User: The target is the type II toxin-antitoxin system HicB family antitoxin from Piscirickettsia salmonis.

Target sequence: MLRYKGYAAVVNFDDHDKILHGEILNIRDMVTFECEDLQGIELAFHNAVDDYVAMCKEKGRTPNKPYSGTTNLRLGTVLHEMCALAAAENDQSLNDWIIQQLNNSLHEHNNASKS

Starting nanobody, numbered sequentially along the chain: QVQLQESGGGLVQAGGSLRLSCAASGSTFSSYIFGWYRQAPGKEREFVAGILSRGRTYYADSVKGRFTISRDNAKNTVYLQMNSLKPEDTAVYYCAVNERYSSGVLSNYEGYYDYWGQGTQVTVSS

Folding the sequences together gives this model.
């Protein structure tokens, strides 16, 4: 998996045409790239991302991003109340309190990934 | 300057086939990236299929396995072979070209293509 400027792509090999190719993941726009060898495929990906962002800017459009930083959660009434009360107890908004819990959980996993 | 002219639309029964053609002007046809788009009444224009300058093809999920895009550089023409047609395929079909504005980029956003044909109507009856 390749990553660049917040975009990710999976590269596949087309045995018929002997070419490496890939598509940017988790965006609504279709952005693809290809190259004949492994040494060039990462550059092809970087160029595709940069060209896509530049094209969006030229057209006055915000590039699609795989993750906006915003999502909708259906907590249910019980969990919603429990989270809201916990946030208030810590003098935090519900949103900030939830973000802190998510960060705490991810730090726990990141420590397990070592160094 | 590129000019595009679609042909091959018409009325066909469900399960039938049609072949759309898009004739393109210009001396650098082989370097062009083409897309087929369609627009049903009251809906946004949507991507159908695209073909890169090297011949790699891409398809919307709704048409995979049924539609085939191809190009003939000798005739400066792009084709869309549409098989197993469904009433949901009823739309005006447009050919569009990207003059390699962004190498290898295909997009559902119609603003990425600077040149468009006038469209050809495809109607699929049940």

Expert: All structures and outcomes here are computed predictions, untested by experiment.

User: Would you keep the binder mutation p.Leu52Ile or drop it?

Expert: Either way; predicted binding hardly shifts. In CDR2, leucine only grazes the target's strand residues Thr32 and Glu34, while isoleucine rests against Glu34. Binder Arg54 also gains a salt bridge to that glutamate, but with no net benefit, the starting design remains the running best.

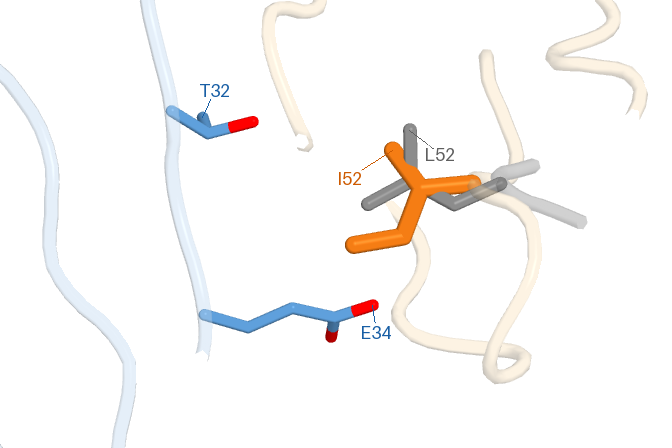
The p.Leu52Ile site beside target Thr32 and Glu34, with the old side chain gray, the new one orange and target residues blue. Dashes in these pictures mark polar contacts in a single prediction; a bond that most other predictions lack is treated as absent in the text.

User: What happens to affinity with p.Tyr58Asp and p.Asn108His together?

Expert: Predicted affinity holds steady, so neither is carried forward. CDR2's Tyr58 lies against target Met30 and Thr32, and CDR3's Asn108 skims the loop around Met30; neither replacement makes a lasting contact. The binder shifts, and its Arg56 trades target Asp14 for Glu23, a rearrangement that may offset the losses.

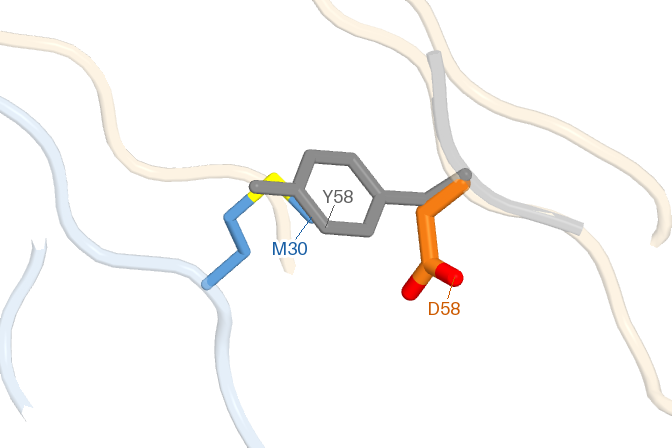
The p.Tyr58Asp site near target Met30, with the old binder laid onto the new pose.

User: Does combining p.Leu106Phe and p.Tyr109Glu impair binding?

Expert: No; modelled binding is left intact, and the running best stays. Both CDR3 positions keep their target partners, Met30 for 106 and Arg61 for 109, and Phe106 adds a backbone hydrogen bond with Met30. The pair could be individually neutral or could cancel out.

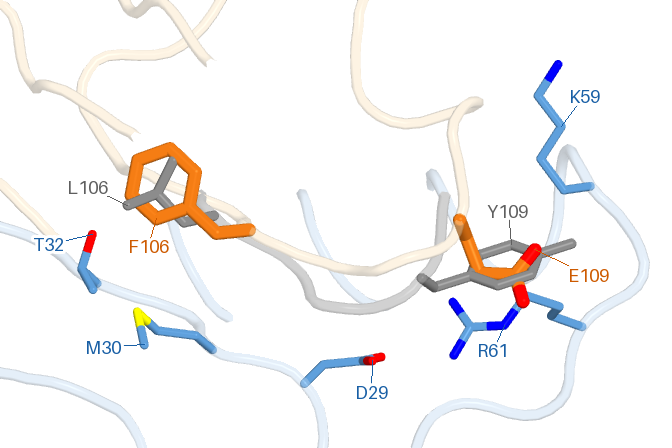
The p.Leu106Phe and p.Tyr109Glu sites with target Met30, Thr32 and Arg61.

User: Is binding better after p.Leu52Ser, or not?

Expert: Better, yes, in the prediction, and this mutant becomes the running best. Serine hydrogen-bonds to target Glu34, which leucine only brushes. A small hydroxyl probably suits that carboxylate better than either leucine or isoleucine does. CDR3 adjusts too: Leu106 replaces Gly104 in bonding to target Thr32, and the backbone of Ser102 bonds to target Asp51.

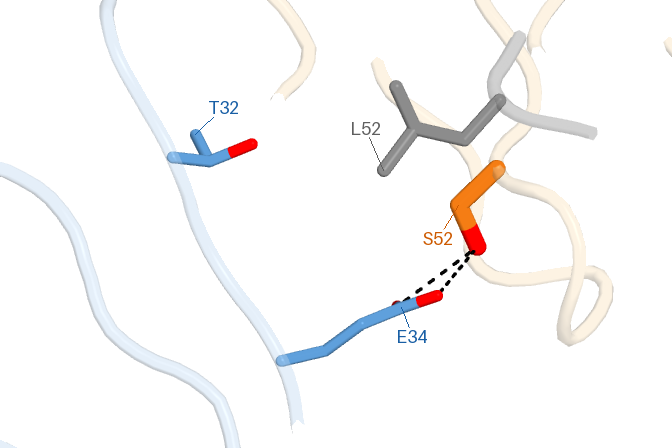
The p.Leu52Ser site with target Thr32 and Glu34.

User: Would you keep p.Asn108Phe?

Expert: Drop it; predicted binding suffers. In the running best, Asn108 now holds the backbone of target Met30 through both its own backbone and its side chain. Phenylalanine touches Met30 and Thr32 and keeps the backbone bond, but its ring cannot supply the other. That may explain the decline, along with the lost bond between binder Ser52 and target Glu34.

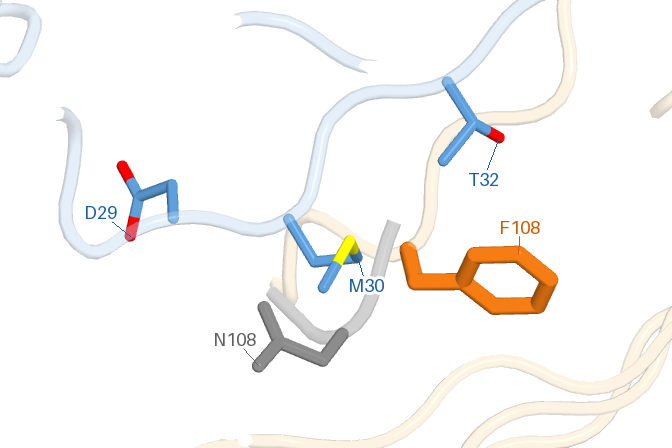
The p.Asn108Phe site with target Asp29, Met30 and Thr32.

User: What does p.Tyr101His do to affinity?

Expert: Computed affinity stays about level, so tyrosine remains. This CDR3 tyrosine leans on Asp51 and Met55 of the target's helix, whereas histidine reaches only Met55. Binder Ser102 loses its backbone bond to Asp51, while binder Tyr109 picks up target Cys56, perhaps an even trade.

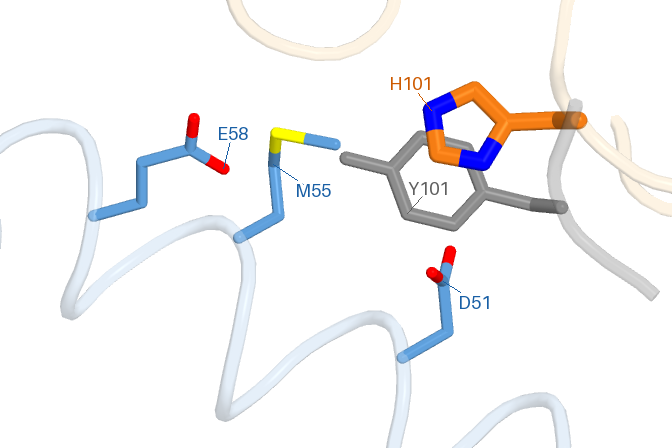
The p.Tyr101His site with target Asp51, Met55 and Glu58.

User: Do p.Arg54Lys and p.Tyr112Trp together impair binding?

Expert: No, they improve predicted binding, and both enter the running best. In CDR2, lysine preserves arginine's salt bridge with target Glu36 and its contact with Ile19 and Glu34. In CDR3, tryptophan covers target Tyr52 and Met55 as tyrosine does, and extends to Asp51. A broader ring plausibly suits this helix face, but neither mutation is tried alone, so the credit cannot be divided.

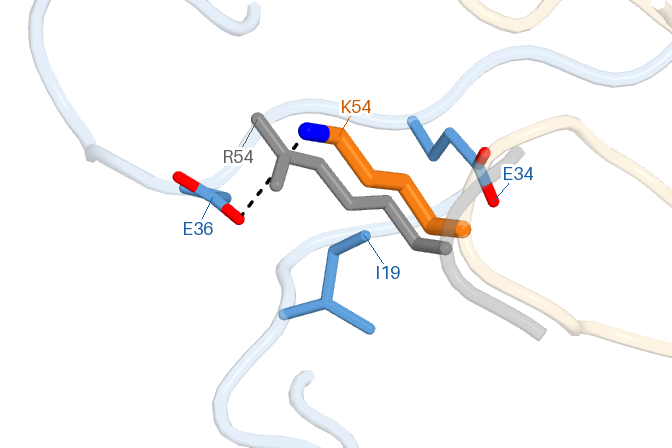
The p.Arg54Lys site with target Ile19, Glu34 and Glu36.

User: Is binding better after p.Asp114Gln?

Expert: Not better; it is predicted to be about unchanged, and Asp114 stays. Glutamine gives up this CDR3 aspartate's salt bridge to target Lys59 and finds no stable partner. However, binder Arg100 no longer sits close to that lysine, so reduced repulsion may compensate.

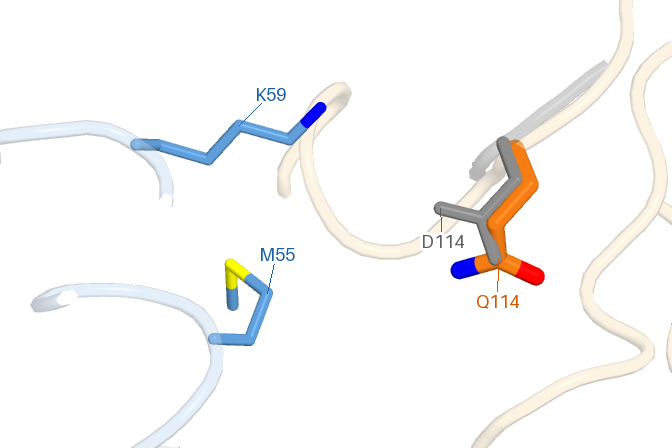
The p.Asp114Gln site with target Met55 and Lys59.

User: Keep or drop p.Tyr101Ser?

Expert: Keep it; modelled binding improves, making this the running best. Serine surrenders tyrosine's packing against target Asp51 and Met55 and scarcely reaches Asp51, while the backbone of binder Gly111 gains a hydrogen bond to target Lys59. Since histidine makes little difference here, removing the ring altogether may be what lets CDR3 settle.

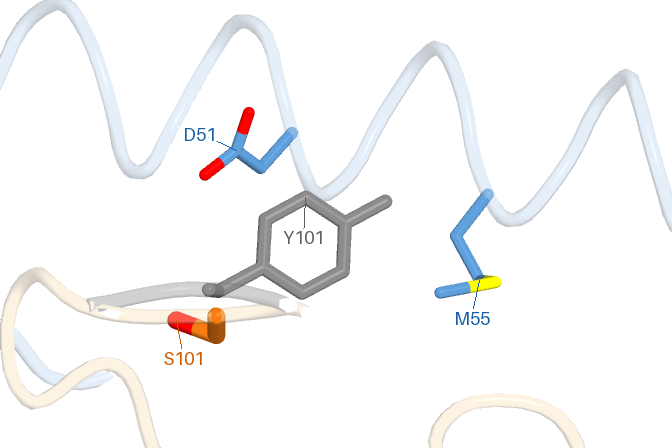
The p.Tyr101Ser site with target Asp51 and Met55.

User: What happens to affinity when p.Tyr113Glu is introduced?

Expert: Predicted affinity falls sharply, and the mutant is discarded. Tyr113 only glances off target Lys59, and glutamate has no steady contact, so direct contacts don't explain the size of the drop. The ring may support CDR3's shape, since binder Tyr109 loses target Cys56 and binder Asp114 loses its bridge to Lys59.

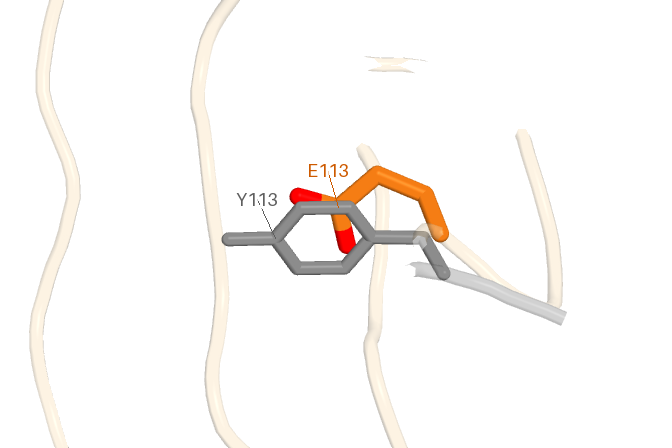
The p.Tyr113Glu site, with no target residue near enough to draw.

User: Does p.Leu106Phe on its own impair binding?

Expert: No, binding is expected to improve, and Phe106 joins the running best. Like leucine, it sits against target Met30 and pairs with the backbone of Thr32. Binder Tyr58 and Ser102 gain hydrogen bonds to target Thr32 and Asp51 respectively, though binder Lys54 loses its bridge to target Glu36. The larger ring may seat the loops better. Its earlier neutral showing comes with p.Tyr109Glu and a different background, either of which could mask a benefit.

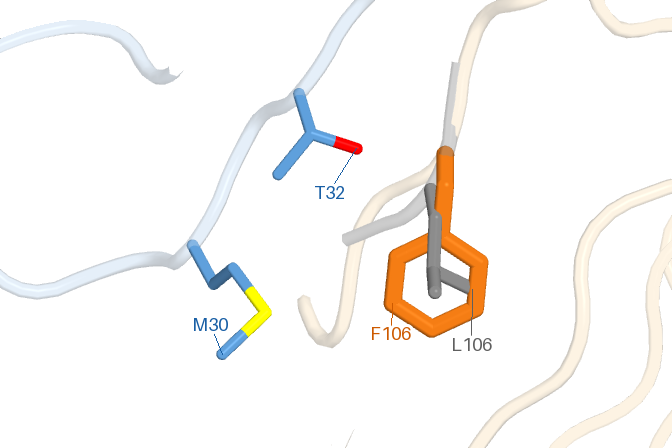
The p.Leu106Phe site with target Met30 and Thr32.

User: Is binding better after p.Asn108Tyr, or not?

Expert: It is predicted to be far worse, so Asn108 stays. Tyrosine abandons asparagine's hydrogen bonds with target Met30 and lies against Met55 and Arg61 instead. As with phenylalanine, a ring seems a poor substitute once those bonds exist. The earlier histidine is tolerated in a double mutant of a design that lacks them.

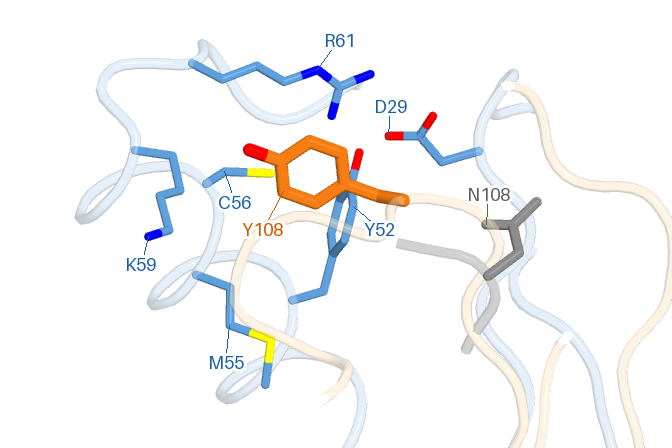
The p.Asn108Tyr site with target Asp29, Met55 and Arg61, the old binder laid onto the new pose.

User: Would you keep p.Ser102His or drop it?

Expert: Either way; computed binding barely moves, and the running best retains serine. Histidine reproduces its contact with target Asn47 and its backbone and side-chain hydrogen bonds to Asp51. Extra packing against Asp51 brings no evident reward, suggesting that hydrogen bonding matters more than size at this CDR3 position.

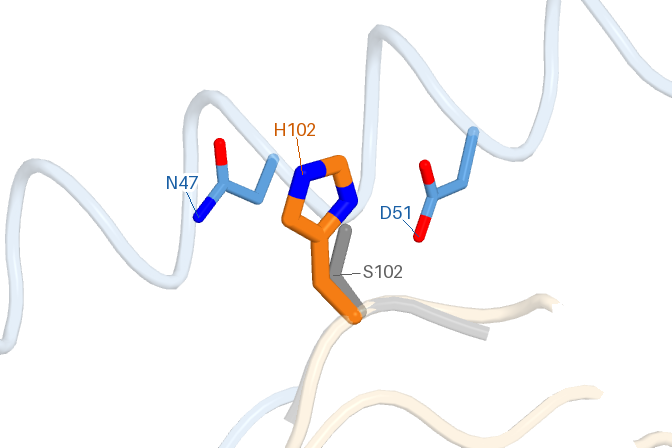
The p.Ser102His site with target Asn47 and Asp51.

User: How does affinity respond to p.Gly104Met?

Expert: Modelled affinity falls steeply, so glycine stays. This CDR3 glycine pairs backbone to backbone with target Glu34. Methionine instead lodges among target Val31, Ala48, Asp51, Tyr52 and Met55, while binder Ser52, Arg56 and Tyr58 all lose hydrogen bonds. Making room for the side chain probably pulls the binder out of register with the target's strands.

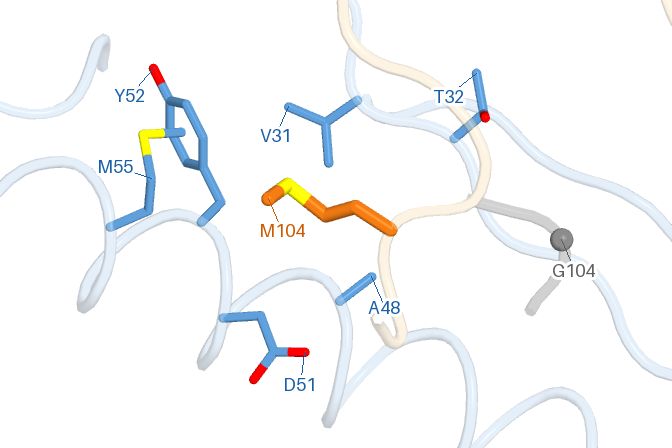
The p.Gly104Met site with target Val31, Ala48, Tyr52 and Met55, the old binder laid onto the new pose.

User: Does p.Tyr109Trp impair binding?

Expert: No; predicted binding is much the same, and the running best stands. Tryptophan keeps tyrosine's contacts with target Asp29, Met55, Cys56 and Arg61 and adds Lys59, while binder Ser107 loses touch with target Val31. Tyrosine apparently covers this patch well enough already.

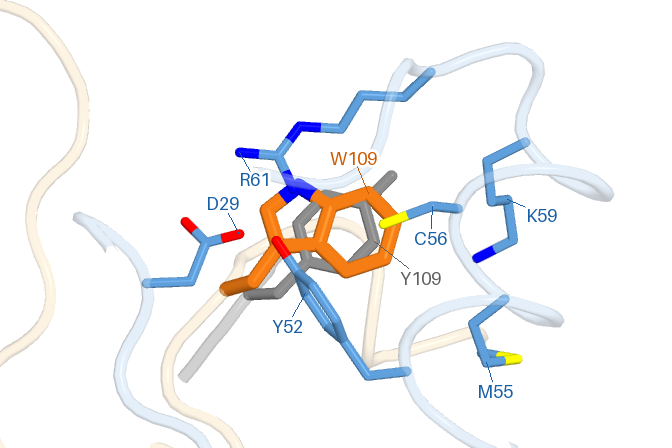
The p.Tyr109Trp site with target Asp29, Met55, Cys56, Lys59 and Arg61.

User: Which design is best overall?

Expert: The one carrying p.Leu52Ser, p.Arg54Lys, p.Tyr101Ser, p.Leu106Phe and p.Tyr112Trp. It is predicted to bind far better than the start, with a confidently modelled interface.

Its sequence: QVQLQESGGGLVQAGGSLRLSCAASGSTFSSYIFGWYRQAPGKEREFVAGISSKGRTYYADSVKGRFTISRDNAKNTVYLQMNSLKPEDTAVYYCAVNERSSSGVFSNYEGWYDYWGQGTQVTVSS

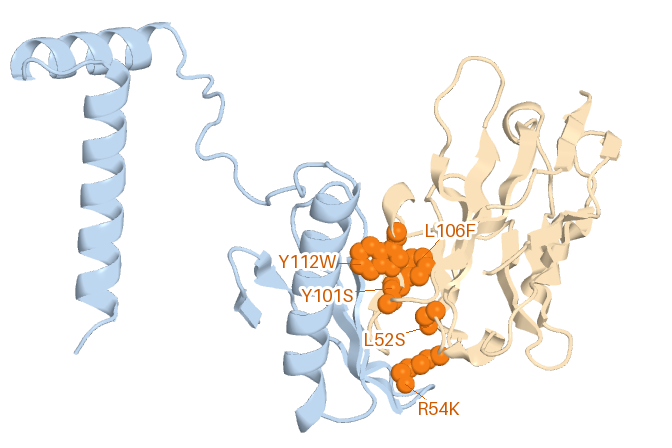
The whole final complex, target pale blue and binder pale orange, with side chains that differ from the start as orange spheres.

User: What does this target want from a binder?

Expert: The predictions favor a CDR3 that pairs with the target's backbone from Met30 to Glu34, using glycine at 104, phenylalanine at 106 and asparagine at 108. Against the target's helix, they favor a hydrogen-bonding residue at binder 102 for Asp51, a small serine at 101, and aromatic cover around Met55 from 109 and 112, though tryptophan's benefit at 112 is seen only alongside Lys54. In CDR2, they favor a small hydroxyl at 52 facing target Glu34, with binder Arg56 meeting target Asp14 and His21, and binder Tyr58 meeting target Met30 and Thr32.

They argue against bulk at binder 104, phenylalanine or tyrosine at 108, and glutamate in place of Tyr113. Extra packing tends not to pay when it costs the hydrogen bonds along the target's strands.